Shaping a minibinder against a GbsR/MarR family regulator

The starting design is a 65-residue minibinder that lays two helices against a GbsR/MarR family transcriptional regulator from Streptomyces cyaneofuscatus. All structures and binding effects here are computed, not measured in a laboratory.

Target sequence: MGSLMERWGLPQATGRLFGYLLLRNKPVDLDTMTRELGRAKSGLSVAARQLEAWTLARRSTRPGSRRIDYETVGDLQHLLLVNNAHMRKFTETLSSGIPVAHGEARDRLASLADLFSGFVEQTEALVADWEARRTTS

Starting binder: MSREDRRELLRILGSAFMAMQAIQSEEPLRRARENGEDYEEVLRDIREAAEKAARMFWEAIEEAE

A model of the two together, with the target as the first chain:
Amino acid sequence: MGSLMERWGLPQATGRLFGYLLLRNKPVDLDTMTRELGRAKSGLSVAARQLEAWTLARRSTRPGSRRIDYETVGDLQHLLLVNNAHMRKFTETLSSGIPVAHGEARDRLASLADLFSGFVEQTEALVADWEARRTTS
Amino acid sequence: MSREDRRELLRILGSAFMAMQAIQSEEPLRRARENGEDYEEVLRDIREAAEKAARMFWEAIEEAE
């Protein structure tokens, strides 16, 4: 795999950590993450801080412990709304570039905007489905 | 966990992967656009990563059925 693909690997590692935290569904420290995920602690620390900066995870401490734990923030609906906001912002950035771009760059911008818009729509559909179930309950 | 709950979780994971791609791509794209960096290479890299994540997401959902 080329070196350019390696510089984009950090978002995938962060997404993998996010999935791990969602499935574990309770606070976990970096040493435990390292053992269970089999990845370097420094890389997991960077991934955890990125999740925190994006309001997808939070850190906490246990009474009597010096270790920092991480867990997901809020419920699944909240996480979907946060994810959707990030994707909407990026889609707007892509769309703003289309009028001033030329040739293949313009086509690539449009294609990326379409891809991310599809995921925005999917996220909105999930939230609407959840709201509909709550209303009928 | 139920089958429906697992599918919903996988859709959330897919959304998170795509959101993370969007966040990580914002600054390199802005910089390349403003500074005349290798703009097409940055766009190509973003598309490849996003398409790979999208394919993995769809495959995982089909396997969960």
């Amino acid at each position: 795999m080329g070196s350019l693909m390696e510089r984009w690997g950090l978002p995938q590692a962060t997404g993998r950590l996010f999935g791990y935290l969602l499935l574990r569904n309770k606070p976990v420290d970096l040493d435990t993450m390292t053992r269970e995920l089999g990845r370097a602690k420094s890389g997991l620390s960077v991934a955890a801080r990125q999740l925190e900066a994006w309001t997808l995870a939070r850190r906490s401490t246990r009474p009597g412990s010096r270790r920092i734990d991480y867990e997901t923030v809020g419920d699944l609906q909240h996480l979907l709304l946060v994810n959707n906001a990030h994707m909407r912002k990026f889609t707007e950035t892509l769309s703003s570039g289309i009028p001033v771009a030329h040739g293949e760059a313009r086509d690539r911008l449009a294609s990326l905007a379409d891809l991310f818009s599809g995921f925005v729509e999917q996220t909105e559909a999930l939230v609407a489905d959840w709201e509909a179930r709550r209303t009928t309950s | 966990m139920s089958r429906e709950d697992r599918r919903e979780l996988l859709r959330i994971l897919g959304s998170a992967f795509m959101a993370m791609q969007a966040i990580q791509s914002e600054e390199p794209l802005r910089r390349a656009r403003e500074n005349g960096e290798d703009y097409e290479e940055v766009l190509r890299d973003i598309r490849e990563a996003a398409e790979k994540a999208a394919r993995m997401f769809w495959e995982a959902i089909e396997e969960a059925e």

The binder's first helix runs along a largely hydrophobic surface that includes target F18, W54, L80, F90, F116 and F119. Its second helix reaches target W8, R108 and L112. Each round tests one or two swaps in the binder against the working design, the best so far.

The first round tries M18W, and the model predicts greatly impaired binding. Binder M18 nestles against target L115, F116 and F119, whereas the variant cannot be placed reliably. A rigid indole is probably too bulky for a site that accommodates flexible methionine.

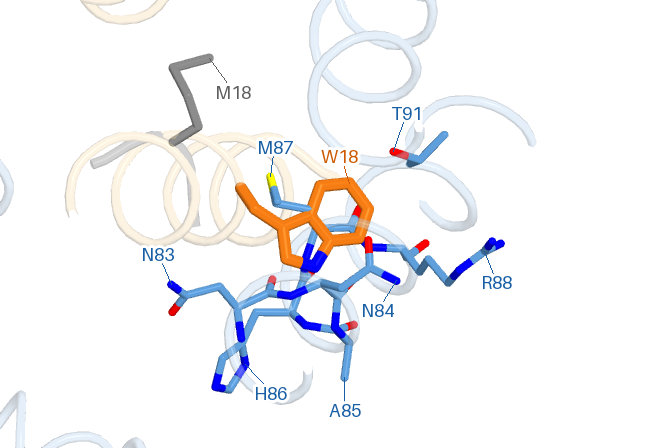
M18W laid onto the earlier pose near target N83, H86 and M87, with the old side chain gray, the new orange and target residues blue. Throughout, dashed lines are the polar contacts of just the one model drawn; the text counts only contacts that most of the models share.

Our model suggests that F17I severely hinders recognition of the target. Binder F17 lies against target Q12 and G15, and with isoleucine no dependable pose emerges. This version of the binder may rely on the ring to settle into place.

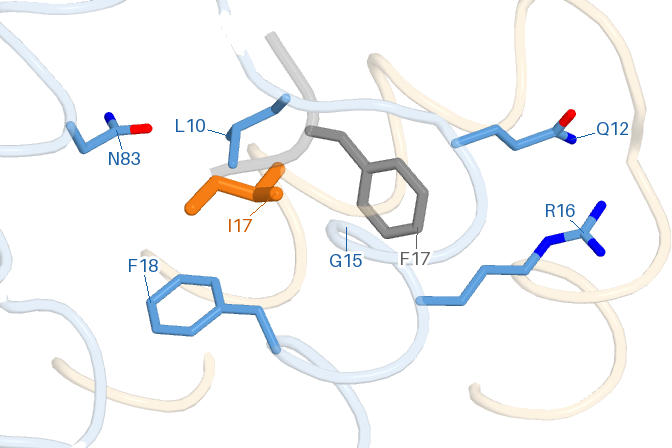
F17I near target Q12, G15 and F18.

The R44A swap is predicted to be about neutral for affinity. Binder R44 sits near the like charge of target R108, which alanine only grazes. Removing that possible repulsion brings no evident gain, so we keep arginine.

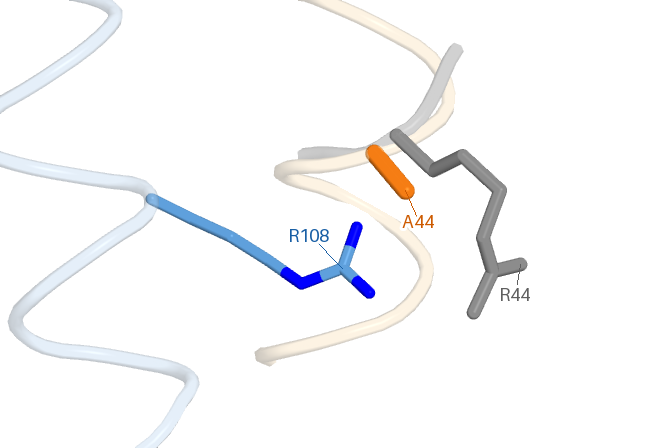
R44A beside target R108.

With Q21L, the binder is expected to bind more tightly. Glutamine touches target F116, while leucine meets target W8 in a shifted pose. A nonpolar side chain plausibly suits these aromatic neighbors, though contacts change elsewhere too. Q21L enters the working design.

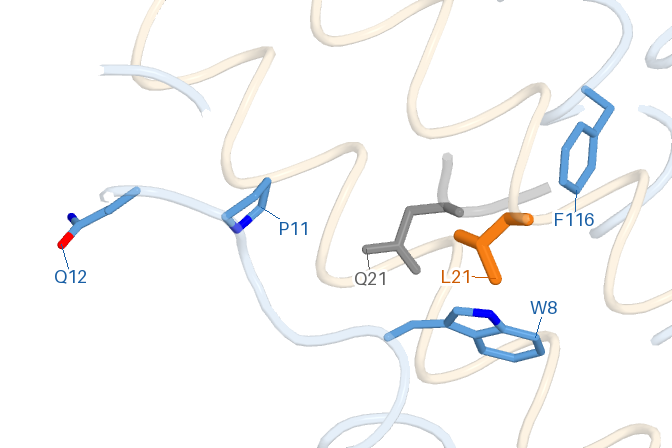
Q21L among target W8, P11, Q12 and F116.

The variant carrying A19I and R33H is predicted to associate less readily. Binder I19 adds target N84 to alanine's contacts with N83 and M87, while H33 loses arginine's hydrogen bond to the backbone of target T93. Crowding or the lost bond could be responsible, but the pair cannot be separated.

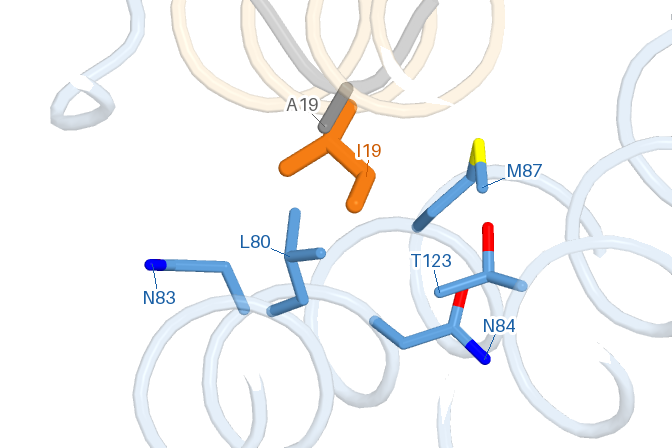
A19I near target N83, N84 and M87.

Following F57M, the modelled complex is less stable. Binder F57 rests against target P11 at this stage; methionine meets target F119 instead, and the pose moves, costing binder S15 its hydrogen bond to target T123. An aromatic ring may hold this end of the helix better.

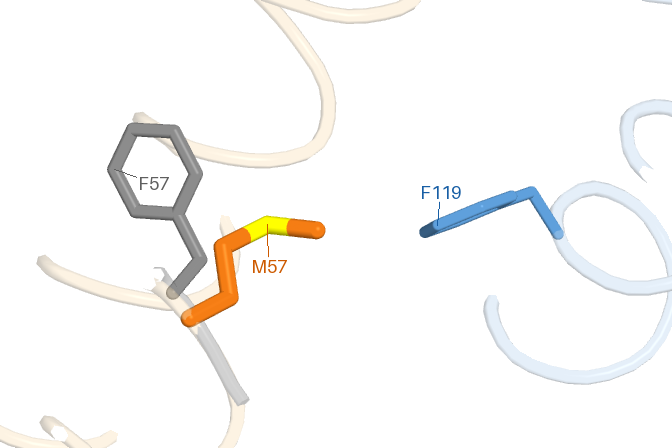
F57M beside target F119, with the old binder laid onto the new pose.

For R47E, the model output is improved binding. Both side chains touch target R108 and L112, but glutamate replaces a like-charge encounter with a salt bridge to R108 and adds a hydrogen bond to target S111. Turning repulsion into attraction is the likely benefit, and R47E is carried forward.

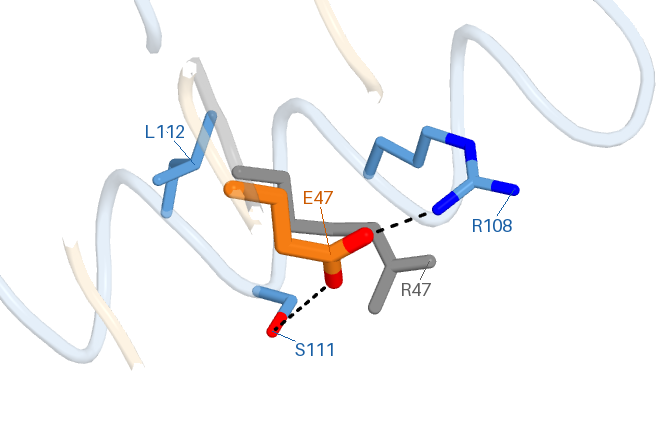
R47E with target R108, S111 and L112.

Our model suggests that L21G with E26I greatly hinders recognition. Binder L21 now touches target W8 and F116, and E26 lies against target F90 and hydrogen-bonds to T93; the variant has no trustworthy placement. Glycine removes a side chain and tends to loosen helices, and isoleucine cannot make that bond, so either could contribute.

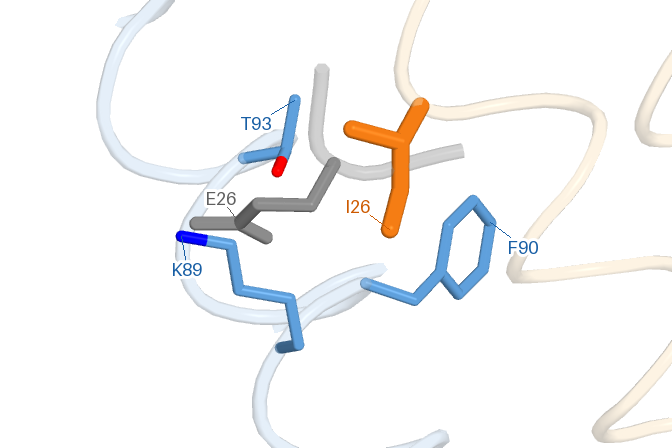
E26I near target K89, F90 and T93.

The M56R swap leaves predicted affinity about the same. Both side chains lean against target P11, presumably because arginine's long stem can stand in for methionine. The working design stays as it is.

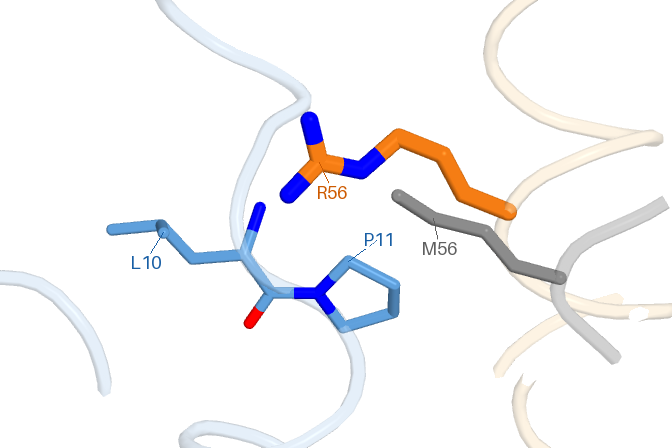
M56R beside target L10 and P11.

With I12A, the binder is expected to bind less tightly. Isoleucine reaches target F18 and L80, whereas alanine touches only target W130. The smaller side chain probably leaves hydrophobic space unfilled.

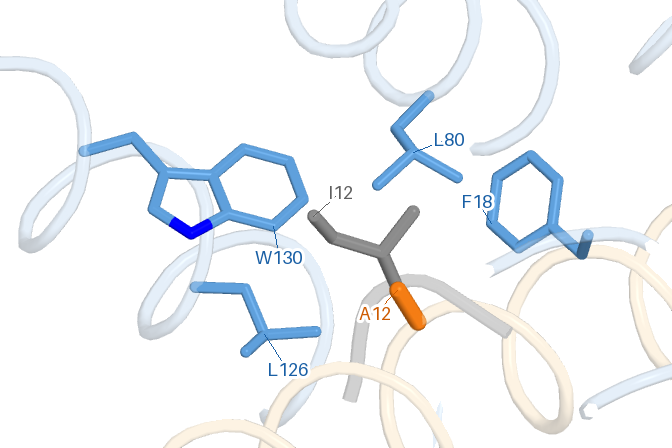
I12A among target F18, L80, L126 and W130.

The variant combining S15N and F17I is predicted to associate more readily. Binder N15 keeps serine's hydrogen bond to target T123 and adds bonds to target N83 and the L80 backbone, as an amide that both donates and accepts can do. Position 17 trades target W8 for W54.

Both swaps join the working design. The new bonds are a tempting explanation, but S15N is never tested alone. F17I fared very badly earlier, before Q21L and R47E and without S15N, so its effect appears to depend on the surrounding sequence.

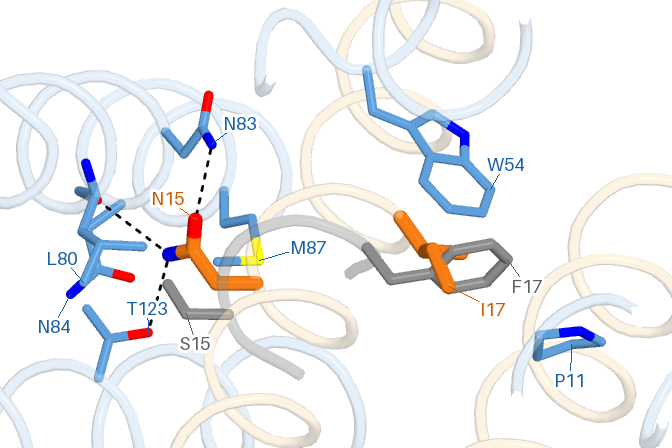
S15N and F17I with target W54, L80, N83 and T123.

Following E26M, the modelled complex is about equally stable. Methionine gives up the hydrogen bond to target T93, keeps contact with F90 and T93, and adds K89. The bond seems dispensable when a long side chain covers this patch, but E26 stays.

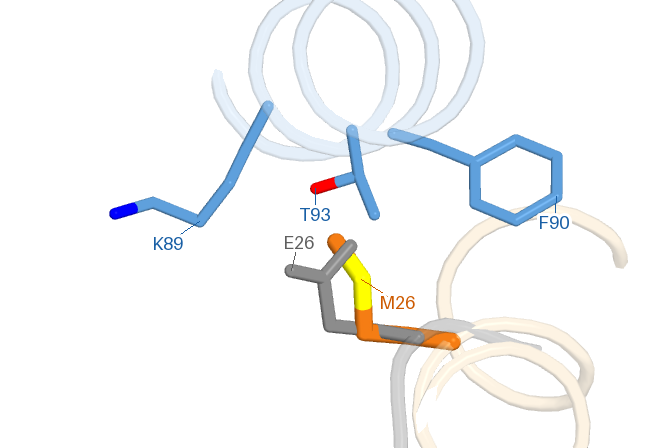
E26M against target K89, F90 and T93.

For A50Y, the model predicts impaired binding. Alanine sits against target F116; tyrosine meets L115 instead, and the pose shifts, separating binder I12 from target F18. The ring likely needs more room than this site offers.

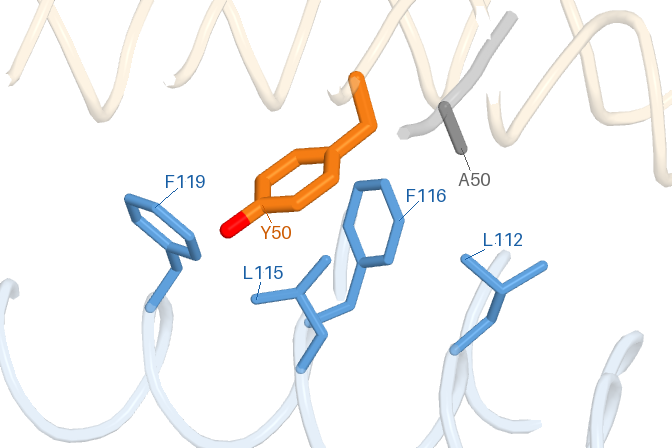
A50Y among target L112, L115, F116 and F119.

Our model suggests that G14D hinders recognition. Glycine only brushes target F119, while aspartate presses against it, and binder N15 loses its bond to the target L80 backbone. A carboxylate is probably a poor partner for that nonpolar ring.

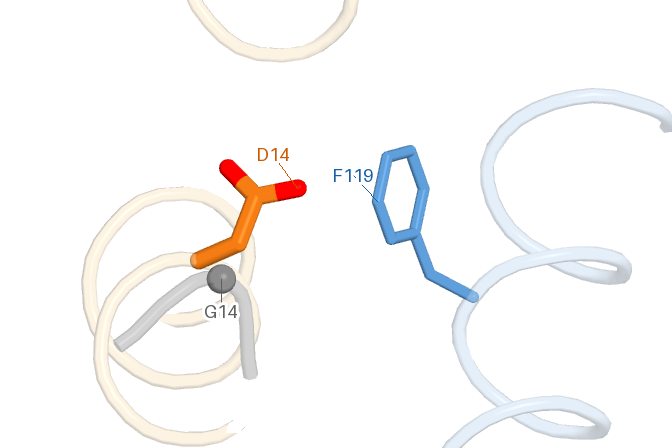
G14D beside target F119.

The D45R swap is roughly neutral for predicted affinity. Neither side chain keeps a lasting contact with the target in this pose, which may be why reversing the charge matters so little. D45 remains.

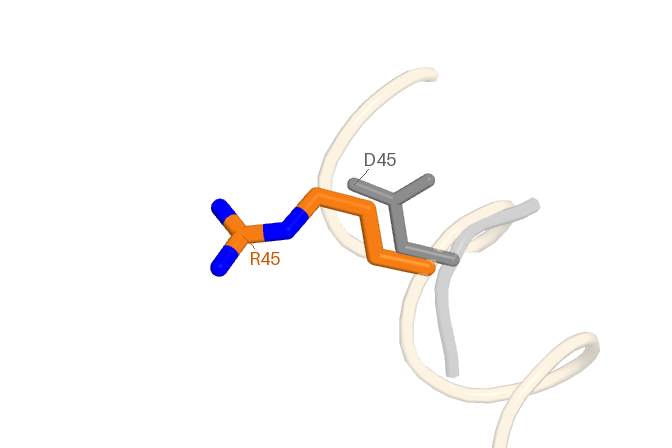
D45R, with no target residue close enough to draw.

With S25G and E26M together, the binder is expected to bind about as tightly. Glycine gives up most of serine's contact with target F90, while methionine again covers target F90 and T93 without the hydrogen bond. Serine's contribution appears modest, and neither swap is kept.

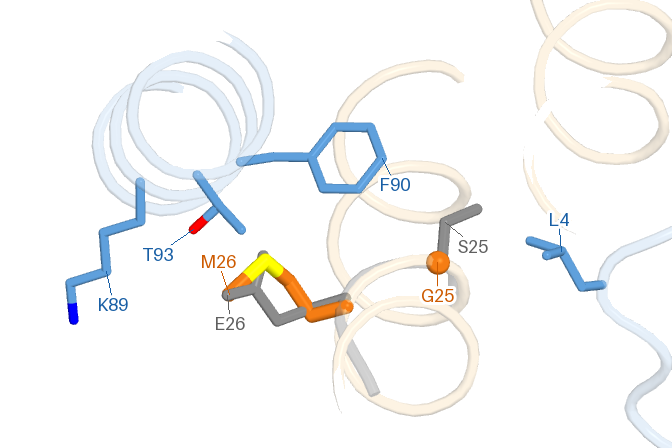
E26M and S25G near target K89, F90 and T93.

The I23N variant is predicted to associate about as readily as the working design. Asparagine keeps isoleucine's contact with target H86 and adds a hydrogen bond to it. Histidine can evidently partner either kind of side chain here, and I23 is retained.

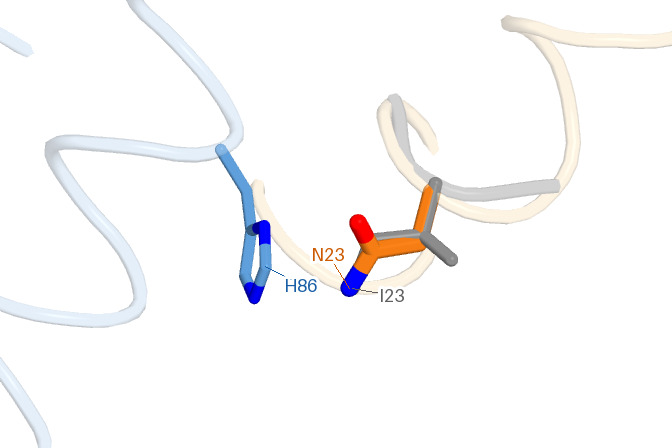
I23N beside target H86.

Following S25G with F57Y, the modelled complex is about equally stable. Binder G25 again scarcely reaches target F90. Tyrosine preserves phenylalanine's current contacts with target F119 and Q122 and adds a hydrogen bond to Q122. This fits a preference for a ring at position 57, but neither swap is adopted.

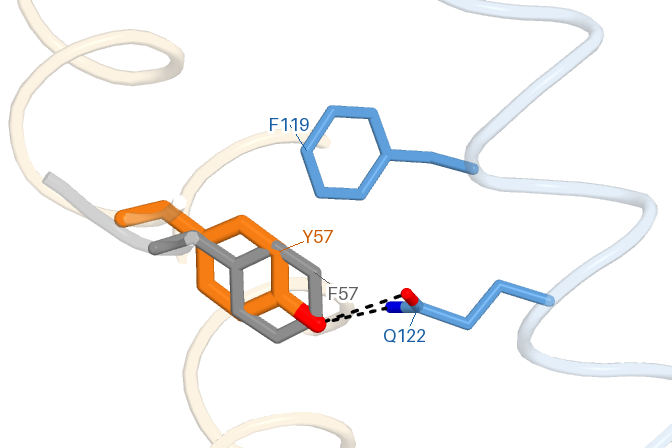
F57Y with target F119 and Q122.

The best design overall carries S15N, F17I, Q21L and R47E. It is predicted to bind far better than the start, with a confidently modelled interface.

Final binder: MSREDRRELLRILGNAIMAMLAIQSEEPLRRARENGEDYEEVLRDIEEAAEKAARMFWEAIEEAE

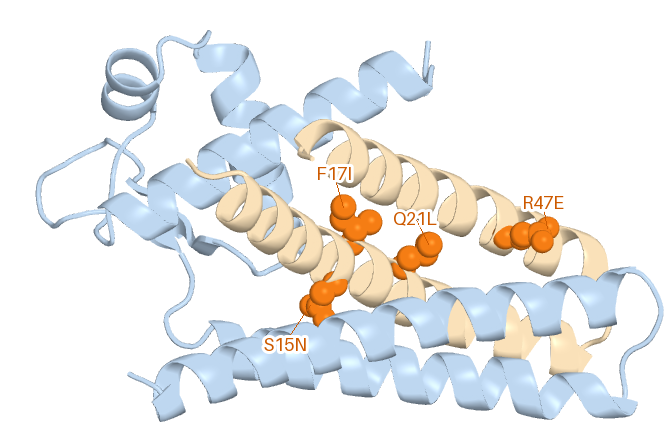
The final complex, with the target pale blue, the binder pale orange and the side chains that differ from the start as orange spheres.

For this target, the predictions favor hydrophobic side chains of well-matched size: binder I12 against target F18 and L80, M18 against target L115, F116 and F119, and an aromatic residue at binder position 57 near target F119. They also favor leucine over glutamine at binder position 21, although it has no steady contact in the final pose, so the reason remains uncertain.

Among polar contacts, they favor glutamate at binder position 47 facing target R108, and N15 bonding to target L80, N83 and T123, the latter supported only in company with I17. Binder positions 23, 25, 26, 44, 45 and 56 tolerate some variation. The predictions argue against large rings at binder positions 18 and 50, aspartate at 14, alanine at 12 and methionine at 57, and against the pairs A19I with R33H and L21G with E26I.